# Reading an acidic strand edge with a nanobody: a design walk-through

The target is AmmeMemoRadiSam system protein B from Thermococci, and the sequence used may be one domain of it. The binder is a nanobody, numbered sequentially along the chain.

Target: MVIASTDMMHYGYAYGYMPFRARGDDLLGRIREWDFRVIQKILEFDYKGMFDEIRKMDHTMCGPGGVATAIVFSRLSGAVEAEVLHYTTSFEVSRSTDAIVGYVSIVMRKA

Starting nanobody: QVQLVESGGGSVQAGGSLRLSCAASGNIENVITMGWFRQAPGKEREGVAALVRFSDKTYYADSVKGRFTVSLDNAKNTVYLQMNSLKPEDTALYYCAASNGISIDFGGLYSSRYYWGQGTQVTVSA

Here is the predicted structure of the unmutated complex.
């Protein structure tokens, strides 16, 4: 069993990264959708597709090399299932929209 | 919690068509995979078709490829199974399933975190 946790999008003026604009609850929804384009590739064990999505989106995910290593190691160990344990944003704690960070935890395991 | 409600089952003669529907509600934000399993009497439950919510990827059992189509209406959170050219061997209880994850082995599309519907019966007469 392998667990990967990482920071995803770094949204806002403070990060110089605002690939879209939205109001209120729509903003958090757009951020989740943005992150899940990358997360889906991780869940598919598709580390090449993960890097392709990151490049296309100019995504701010931390440590994509470390996540790719976790994918490869888990596959060599017989993992065939991956799922999101938790996804949240810094907004859930800070209540600030000036700088928002997405966070994900993913488990990779044998069937 | 995630609730799944199936509809559209019934009886049909071989060569006929049916369309199953499954409406998802509750805490569906993290649902990634939706699909269909079936279980005939005396057999193990088997995967039929699944799709990945945020992509073009779909998965089909070999026995249904070309006859069945899985699709999703994201606005209604409803997954469909269009079943064409039905055969008596398609007779089974059909279950809607949802998961927060992906299995890359469709024949072993198992996850301890599947949410299940109650099932809808499909009966195909010779």
């Amino acid at each position: 069993m392998v667990i990967a946790s990482t920071d995803m999008m770094h949204y806002g003026y403070a990060y110089g990264y605002m690939p879209f604009r939205a109001r209120g609850d729509d903003l958090l929804g757009r951020i989740r959708e943005w992150d899940f384009r990358v997360i889906q590739k991780i869940l598919e064990f598709d580390y090449k597709g993960m890097f392709d999505e990151i490049r296309k989106m100019d995504h701010t995910m931390c440590g994509p090399g470390g996540v790719a290593t976790a994918i490869v190691f888990s596959r060599l160990s017989g993992a065939v299932e991956a799922e999101v344990l938790h996804y949240t944003t810094s907004f859930e704690v800070s209540r600030s929209t000036d700088a928002i960070v997405g966070y994900v935890s993913i488990v990779m395991r044998k069937a | 919690q995630v609730q799944l409600v199936e509809s559209g089952g019934g009886s049909v003669q071989a060569g006929g068509s049916l369309r199953l529907s499954c409406a998802a509600s509750g805490n569906i934000e993290n649902v990634i995979t939706m699909g269909w399993f079936r279980q005939a009497p005396g057999k193990e439950r088997e995967g039929v078709a699944a799709l990945v919510r945020f992509s073009d990827k779909t998965y089909y059992a070999d026995s249904v490829k070309g006859r069945f189509t899985v699709s999703l209406d994201n606005a209604k959170n409803t997954v469909y199974l269009q079943m064409n050219s039905l055969k008596p061997e398609d007779t089974a209880l059909y279950y809607c399933a949802a998961s927060n994850g992906i299995s890359i082995d469709f024949g072993g599309l198992y996850s301890s975190r599947y949410y299940w519907g109650q099932g809808t019966q499909v009966t195909v007469s010779a």

The chemical problem is a mixed surface. On one side, target helices offer Arg32, Phe36, Gln40, Leu43 and Glu44: greasy patches fringed with charge. On the other, a target strand runs through Val80, Glu81, Ala82 and Glu83, offering backbone to pair with and acidic side chains to satisfy.

In the starting model, the binder's third loop lies along that strand. Its Asn100, Ile102 and Ile104 make backbone hydrogen bonds to target Val84, Ala82 and Val80. Binder Ile32 and Phe54 reach the helices, Lys57 forms a salt bridge with target Glu44, and Arg113 forms one with target Glu83.

Every structure here, and every verdict on binding, is computed by a structure prediction model scoring its own interfaces; nothing was measured. Each trial is compared with the template, the best design so far, which is replaced only when a variant is predicted to do better.

## Trial 1: Phe54→Tyr, Ser103→Trp, Gly108→Lys, Ser111→Asn

Model output for these four changes together: impaired binding to the target. The template stays. Phe54 sits against target Phe36, and Ser103 against target Glu81; Ser111 only grazes the strand, and Gly108 has no lasting contact. The variant's pose is too uncertain to show what replaces them. Trp103 is much bulkier than serine and may crowd the strand, but the four changes cannot be separated.

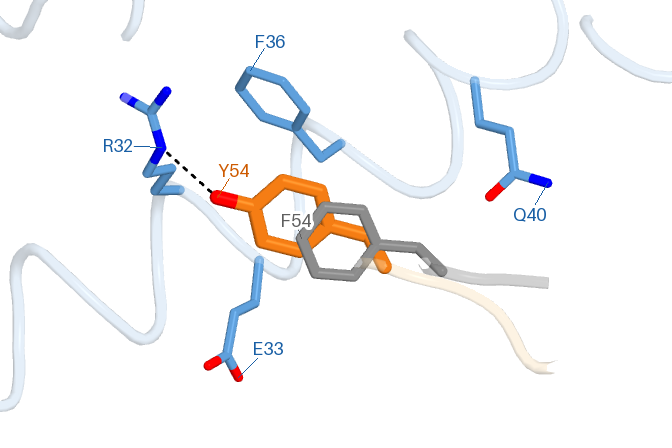
Phe54→Tyr in the binder, with the old side chain gray, the new one orange, and target Arg32, Glu33, Phe36 and Gln40 blue. Throughout, dashed lines are the polar contacts of just the one model drawn; the text goes by what most predictions agree on, which may be fewer bonds.

## Trial 2: Gly101→Leu

For the Gly101→Leu variant, the interface with the target is predicted to bind worse, so the template is kept. Gly101 lies in the third loop, lightly touching target Ala82 and Glu83. No trustworthy pose exists for Leu101, but a likely reason is size: glycine has no side chain to accommodate, and leucine does.

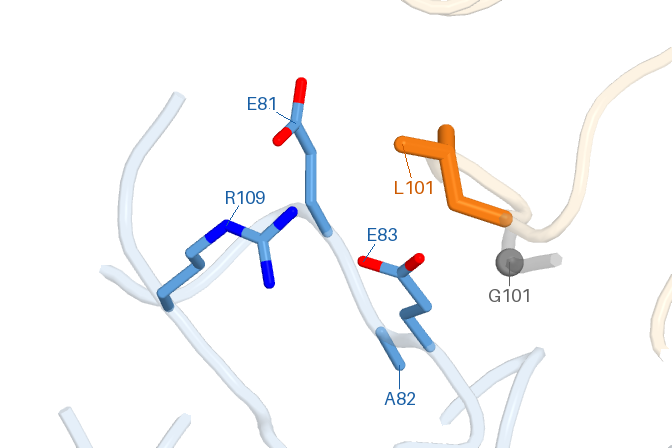
Gly101→Leu in the binder, beside target Glu81, Ala82, Glu83 and Arg109.

## Trial 3: Ile102→Ser

The Ile102→Ser variant is predicted to bind the target worse, and the template is unchanged. Ile102 rests on target Leu43 and the neighboring Glu44 while its backbone pairs with Ala82. Serine is small and polar, so it probably gives up greasy contact with Leu43, though the variant's own contacts can't be read with confidence.

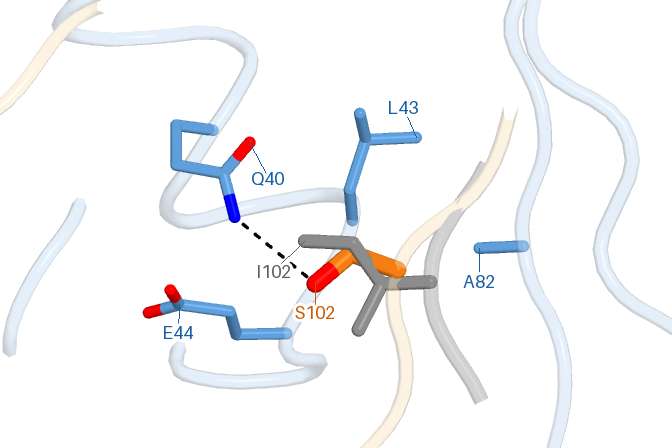
Ile102→Ser in the binder, beside target Gln40, Leu43, Glu44 and Ala82.

## Trial 4: Ser55→Phe, Asn100→Ala, Gly101→Met, Ile102→Leu

Affinity annotation for this quadruple change, as predicted: a large decline from the template, which stays in place. Ser55 brushes target Gln40, Asn100 pairs through its backbone with Val84, Gly101 grazes the strand, and Ile102 covers Leu43. Met101 again puts a side chain where glycine had none, which may contribute, but the blame can't be divided among four changes without a dependable pose.

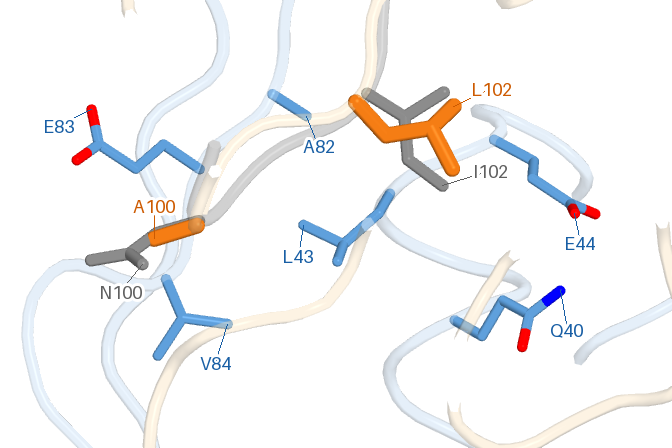
Asn100→Ala and Ile102→Leu in the binder, beside target Gln40, Leu43, Glu44, Ala82, Glu83 and Val84.

## Trial 5: Asn30→Gly

In the presence of Asn30→Gly, predicted binding to the target appears unaffected, and the template is retained. Asn30, in the first loop, hydrogen-bonds to target Arg32. Gly30 loses that bond and merely skims Arg32 and Phe36. The bond seems to add little in this setting, perhaps because it is polar and exposed to competing water.

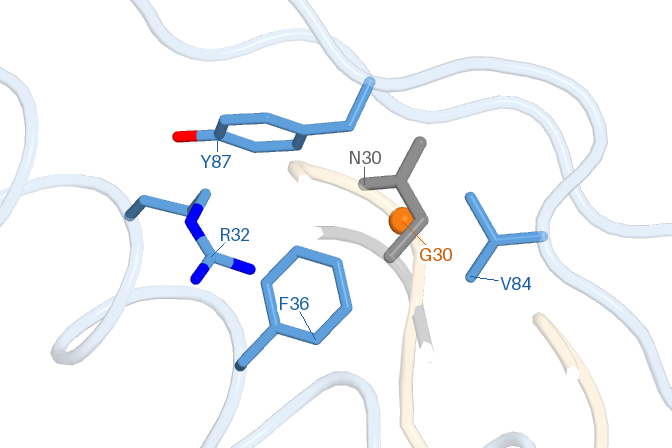
Asn30→Gly in the binder, beside target Arg32, Phe36, Val84 and Tyr87.

## Trial 6: Lys57→Tyr, Gly101→Thr, Ser103→Thr, Tyr110→Thr

Model output for this set: impaired predicted binding, leaving the template as it was. Lys57 holds target Glu44 by a salt bridge, Ser103 sits on Glu81, and Gly101 and Tyr110 touch the strand lightly. Tyr57 has no positive charge to offer Glu44, a plausible cost. The other three changes could matter as much, and the pose is unclear.

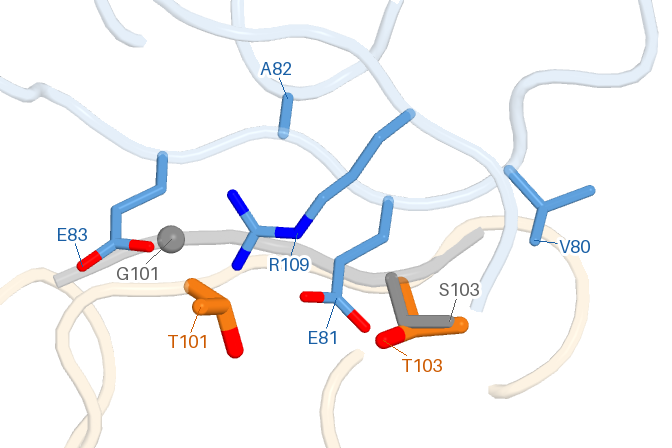
Gly101→Thr and Ser103→Thr in the binder, beside target Val80, Glu81, Ala82, Glu83 and Arg109.

## Trial 7: Asn100→Arg

For the Asn100→Arg variant, the interface is predicted to bind no differently, so the template holds. The backbone pairing with target Val84 disappears, while Arg100 gains a salt bridge and packing with target Glu83. Opposite charges suit each other here, but the new contact may simply offset the lost one.

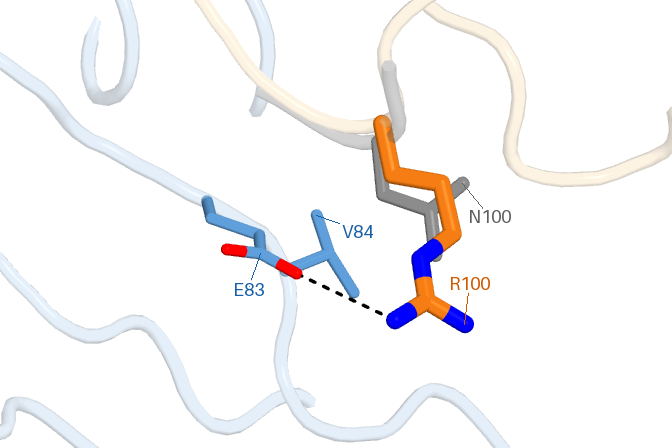
Asn100→Arg in the binder, beside target Glu83 and Val84.

## Trial 8: Ile102→Pro

The Ile102→Pro variant is predicted to bind the target far worse, and the template stays. This is the residue that covers Leu43 and pairs with Ala82. Proline lacks the backbone N–H that other residues have and restricts the chain, so it probably disturbs the strand pairing; no firm pose is available to confirm it.

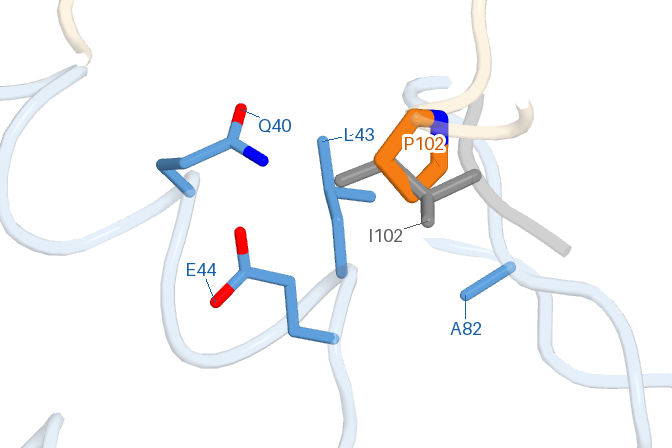
Ile102→Pro in the binder, beside target Gln40, Leu43, Glu44 and Ala82.

## Trial 9: Ile32→Phe, Lys57→Arg, Ser103→Ile, Arg113→Tyr

Affinity annotation for this combination: a predicted improvement over the template. All four changes are carried forward. Where Ile32 met only target Leu43, Phe32 spreads over Phe36, Gln40 and Leu43. Arg57 packs on Glu44 in place of the lysine salt bridge, and Ile103 still lies on Glu81. Tyr113 has no lasting contact, so Arg113's salt bridge with Glu83 is gone.

The whole pose shifts as well: binder Arg53 gains a backbone hydrogen bond to Gln40, while Val52's packing there and Asn100's pairing with Val84 are lost. The broader aromatic contact is an attractive explanation, but this trial alone can't credit any single change.

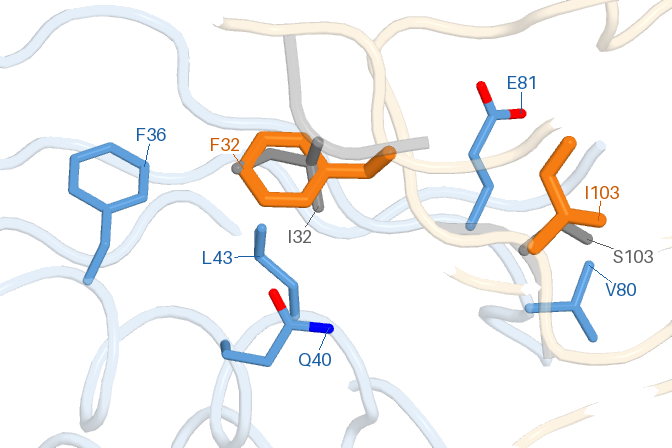
Ile32→Phe and Ser103→Ile in the binder, beside target Phe36, Gln40, Leu43, Val80 and Glu81.

## Trial 10: Arg57→Lys

In the presence of Arg57→Lys, predicted binding appears unaffected, and the template keeps Arg57. The arginine packs on target Glu44; the lysine forms a salt bridge with it. Both are long and positively charged, which probably explains why either serves beside this acid.

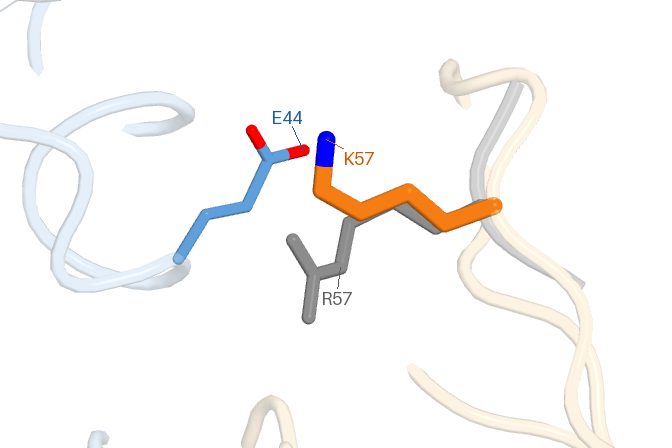
Arg57→Lys in the binder, beside target Glu44.

## Trial 11: Ile102→Val

Model output for Ile102→Val: improved predicted binding to the target. Val102 joins the template. The listed contacts are the same before and after: packing on Leu43 and Glu44, and backbone pairing with Ala82. They therefore don't explain the gain; a slightly smaller greasy side chain may simply fit better.

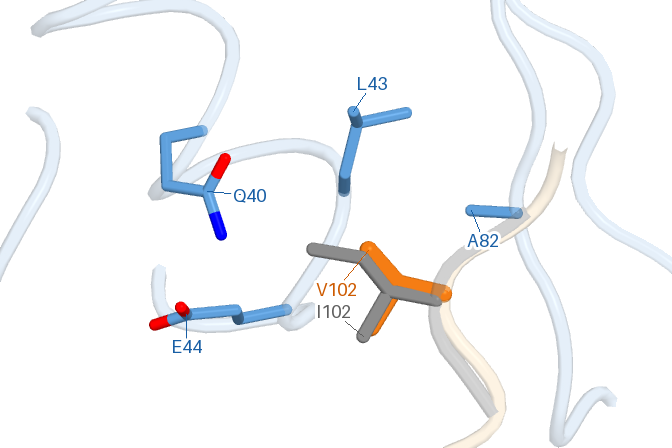
Ile102→Val in the binder, beside target Gln40, Leu43, Glu44 and Ala82.

## Trial 12: Ile103→Ser

For the Ile103→Ser variant, the interface is predicted to bind worse, and the template keeps Ile103. Both side chains make only light contact with target Val80 and Glu81. The differences lie elsewhere: Phe32 loses Gln40, while Ser55 and Arg57 lose their hold on Glu44. Binder Glu29 gains contact with Arg32, evidently without compensating. Serine's smaller greasy surface may play a part.

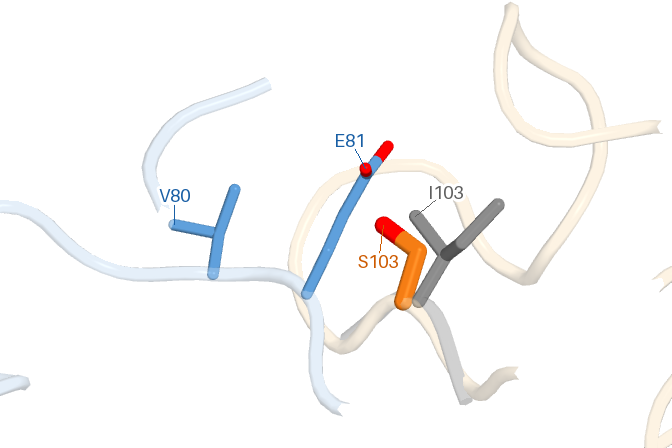
Ile103→Ser in the binder, beside target Val80 and Glu81.

## Trial 13: Phe32→Met

The Phe32→Met variant is predicted to bind the target worse, so Phe32 remains in the template. Phe32 covers target Phe36, Gln40 and Leu43; Met32 only brushes Gln40 and Leu43. Methionine is greasy too, so the likely loss is the broad aromatic face.

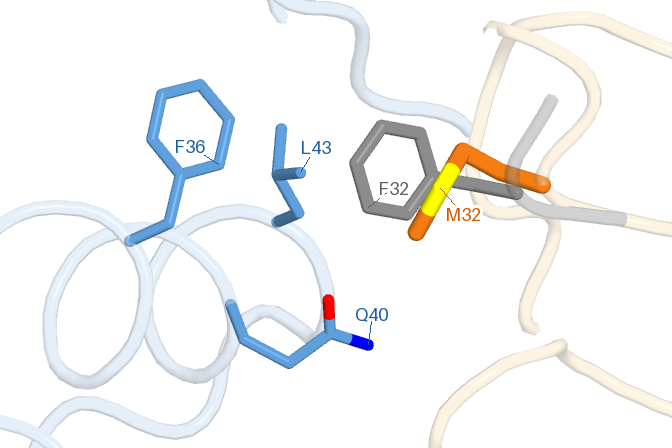
Phe32→Met in the binder, beside target Phe36, Gln40 and Leu43.

## Trial 14: Phe32→Arg, Ser55→Arg, Gly101→Ser, Ile104→Val

Affinity annotation for this set: a large predicted decline from the template, which is kept. Phe32 covers the helix patch, Ser55 hydrogen-bonds to Glu44, Gly101 skims the strand, and Ile104 nestles among Glu44, Phe45, Arg75 and Val80. Arg32 would place charge on a largely greasy patch, one likely cost, but the shares remain unknown and the pose is unreliable.

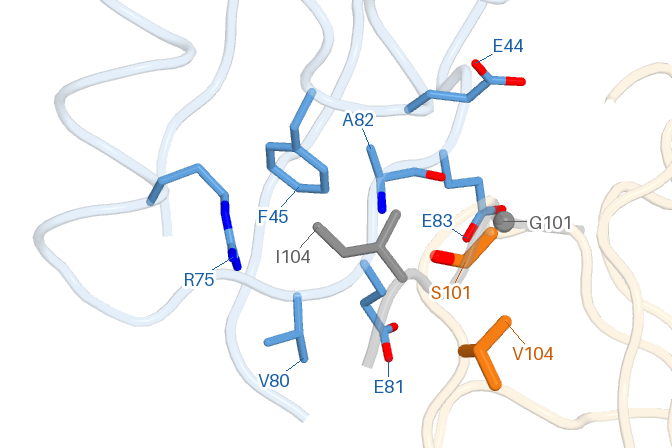
Gly101→Ser and Ile104→Val, laid onto the earlier design's pose, beside target Glu44, Phe45, Arg75, Val80, Glu81, Ala82 and Glu83.

## Trial 15: Val102→Arg

In the presence of Val102→Arg, predicted binding appears greatly diminished, and the template stays. Val102 sits on Leu43 and Glu44. Nearby Glu44 might seem to invite a positive charge, yet the long, charged arginine probably suits the greasy contact with Leu43 poorly. Its actual placement is uncertain.

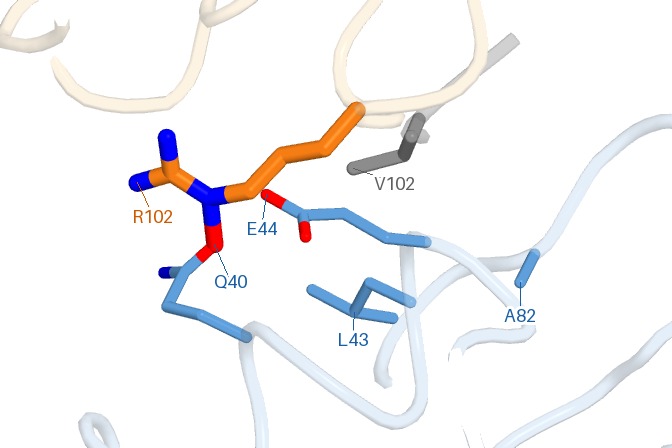
Val102→Arg in the binder, beside target Gln40, Leu43, Glu44 and Ala82.

## Trial 16: Ile104→Trp

Model output for Ile104→Trp: severely impaired predicted binding, with the template unchanged. Ile104 fills a space bordered by target Glu44, Phe45, Arg75 and Val80, and its backbone pairs with Val80. Tryptophan is greasy but far larger, so it probably doesn't fit, though no solid pose shows where it goes.

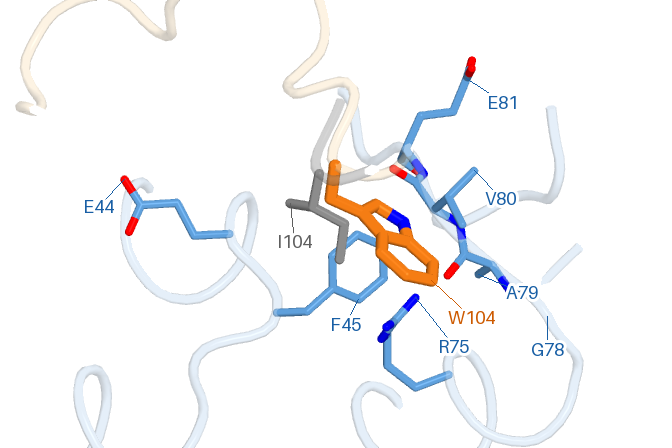
Ile104→Trp, laid onto the earlier design's pose, beside target Glu44, Phe45, Arg75, Gly78, Ala79, Val80 and Glu81.

## Trial 17: Asp105→Gly

For the Asp105→Gly variant, the interface is predicted to bind better, and Gly105 enters the template. Asp105 packs on target Val80; Gly105 makes no lasting contact. A charged side chain beside a greasy valine is a poor match, so losing it may cost little. Meanwhile Ile103 packs on Glu81 and Tyr114 on Glu83, though Ile104 gives up Glu44.

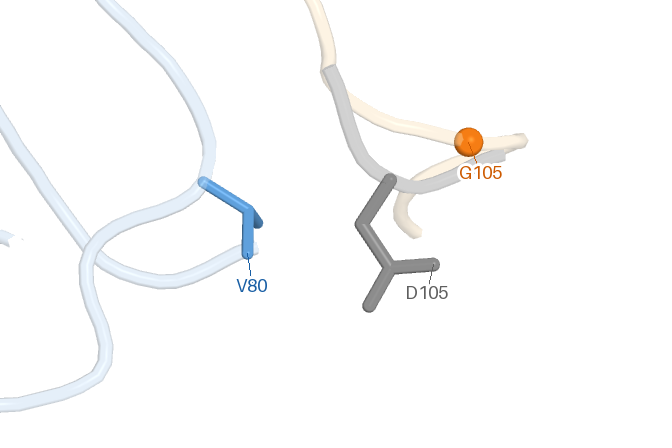
Asp105→Gly in the binder, beside target Val80.

## Trial 18: Phe32→Val, Arg57→Ser, Ile103→Ser, Ser112→Asp

The variant with these four changes is predicted to bind the target far worse, so the template stands. Phe32 covers the helix patch, Arg57's side chain bonds to the backbone of Glu44, Ile103 lies on Glu81, and Ser112 hydrogen-bonds to Glu81. Asp112 would set negative charge against negative charge, a probable penalty, but the four effects can't be separated and the pose is unclear.

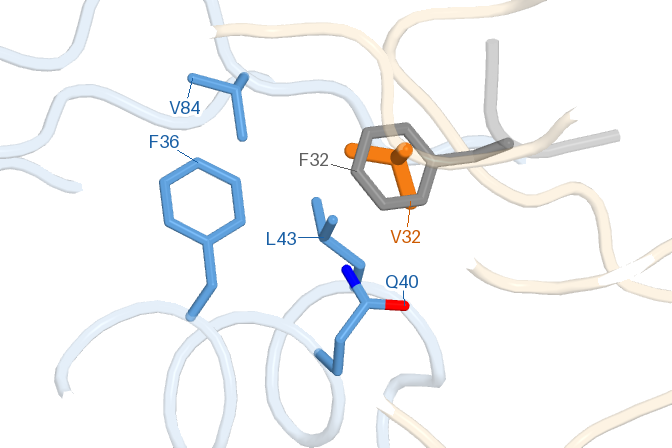
Phe32→Val in the binder, beside target Phe36, Gln40, Leu43 and Val84.

## The final design

The best design overall is the template from trial 17, carrying Phe32, Arg57, Val102, Ile103, Gly105 and Tyr113. It is predicted to bind far better than the start, with moderate confidence in its interface.

Final nanobody: QVQLVESGGGSVQAGGSLRLSCAASGNIENVFTMGWFRQAPGKEREGVAALVRFSDRTYYADSVKGRFTVSLDNAKNTVYLQMNSLKPEDTALYYCAASNGVIIGFGGLYSSYYYWGQGTQVTVSA

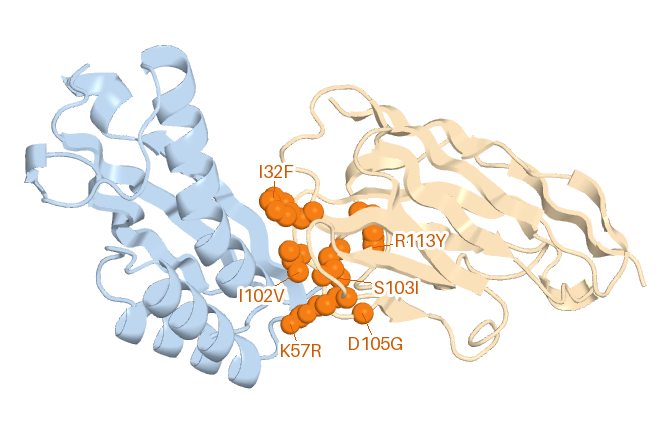
The whole final complex, with the target pale blue, the binder pale orange, and the side chains that differ from the start shown as orange spheres.

## What this target wants from a binder

The predictions favor a broad aromatic at position 32, laid over target Phe36, Gln40 and Leu43; methionine alone does worse there. At position 57 they favor a long positive side chain facing Glu44, with lysine and arginine about equal.

Along the strand, position 102 wants a compact, branched, greasy residue. Valine beats isoleucine, while serine, proline and arginine all fall short. Position 103 prefers isoleucine to serine in the later template. Position 104 suits isoleucine; tryptophan seems too large, and valine was tried only in company. Glycine is favored at 105, and also at 101, where leucine alone hurts and other replacements failed only within groups.

Position 30 looks tolerant, as does 100 toward arginine. Ser55, Ser112 and Tyr114 add predicted polar contacts with the target's acids, but none has been tested alone. The things to avoid are bulk or charge pushed into the greasy contacts of the third loop, proline where the strand pairs, and, more tentatively, negative charge facing Glu81.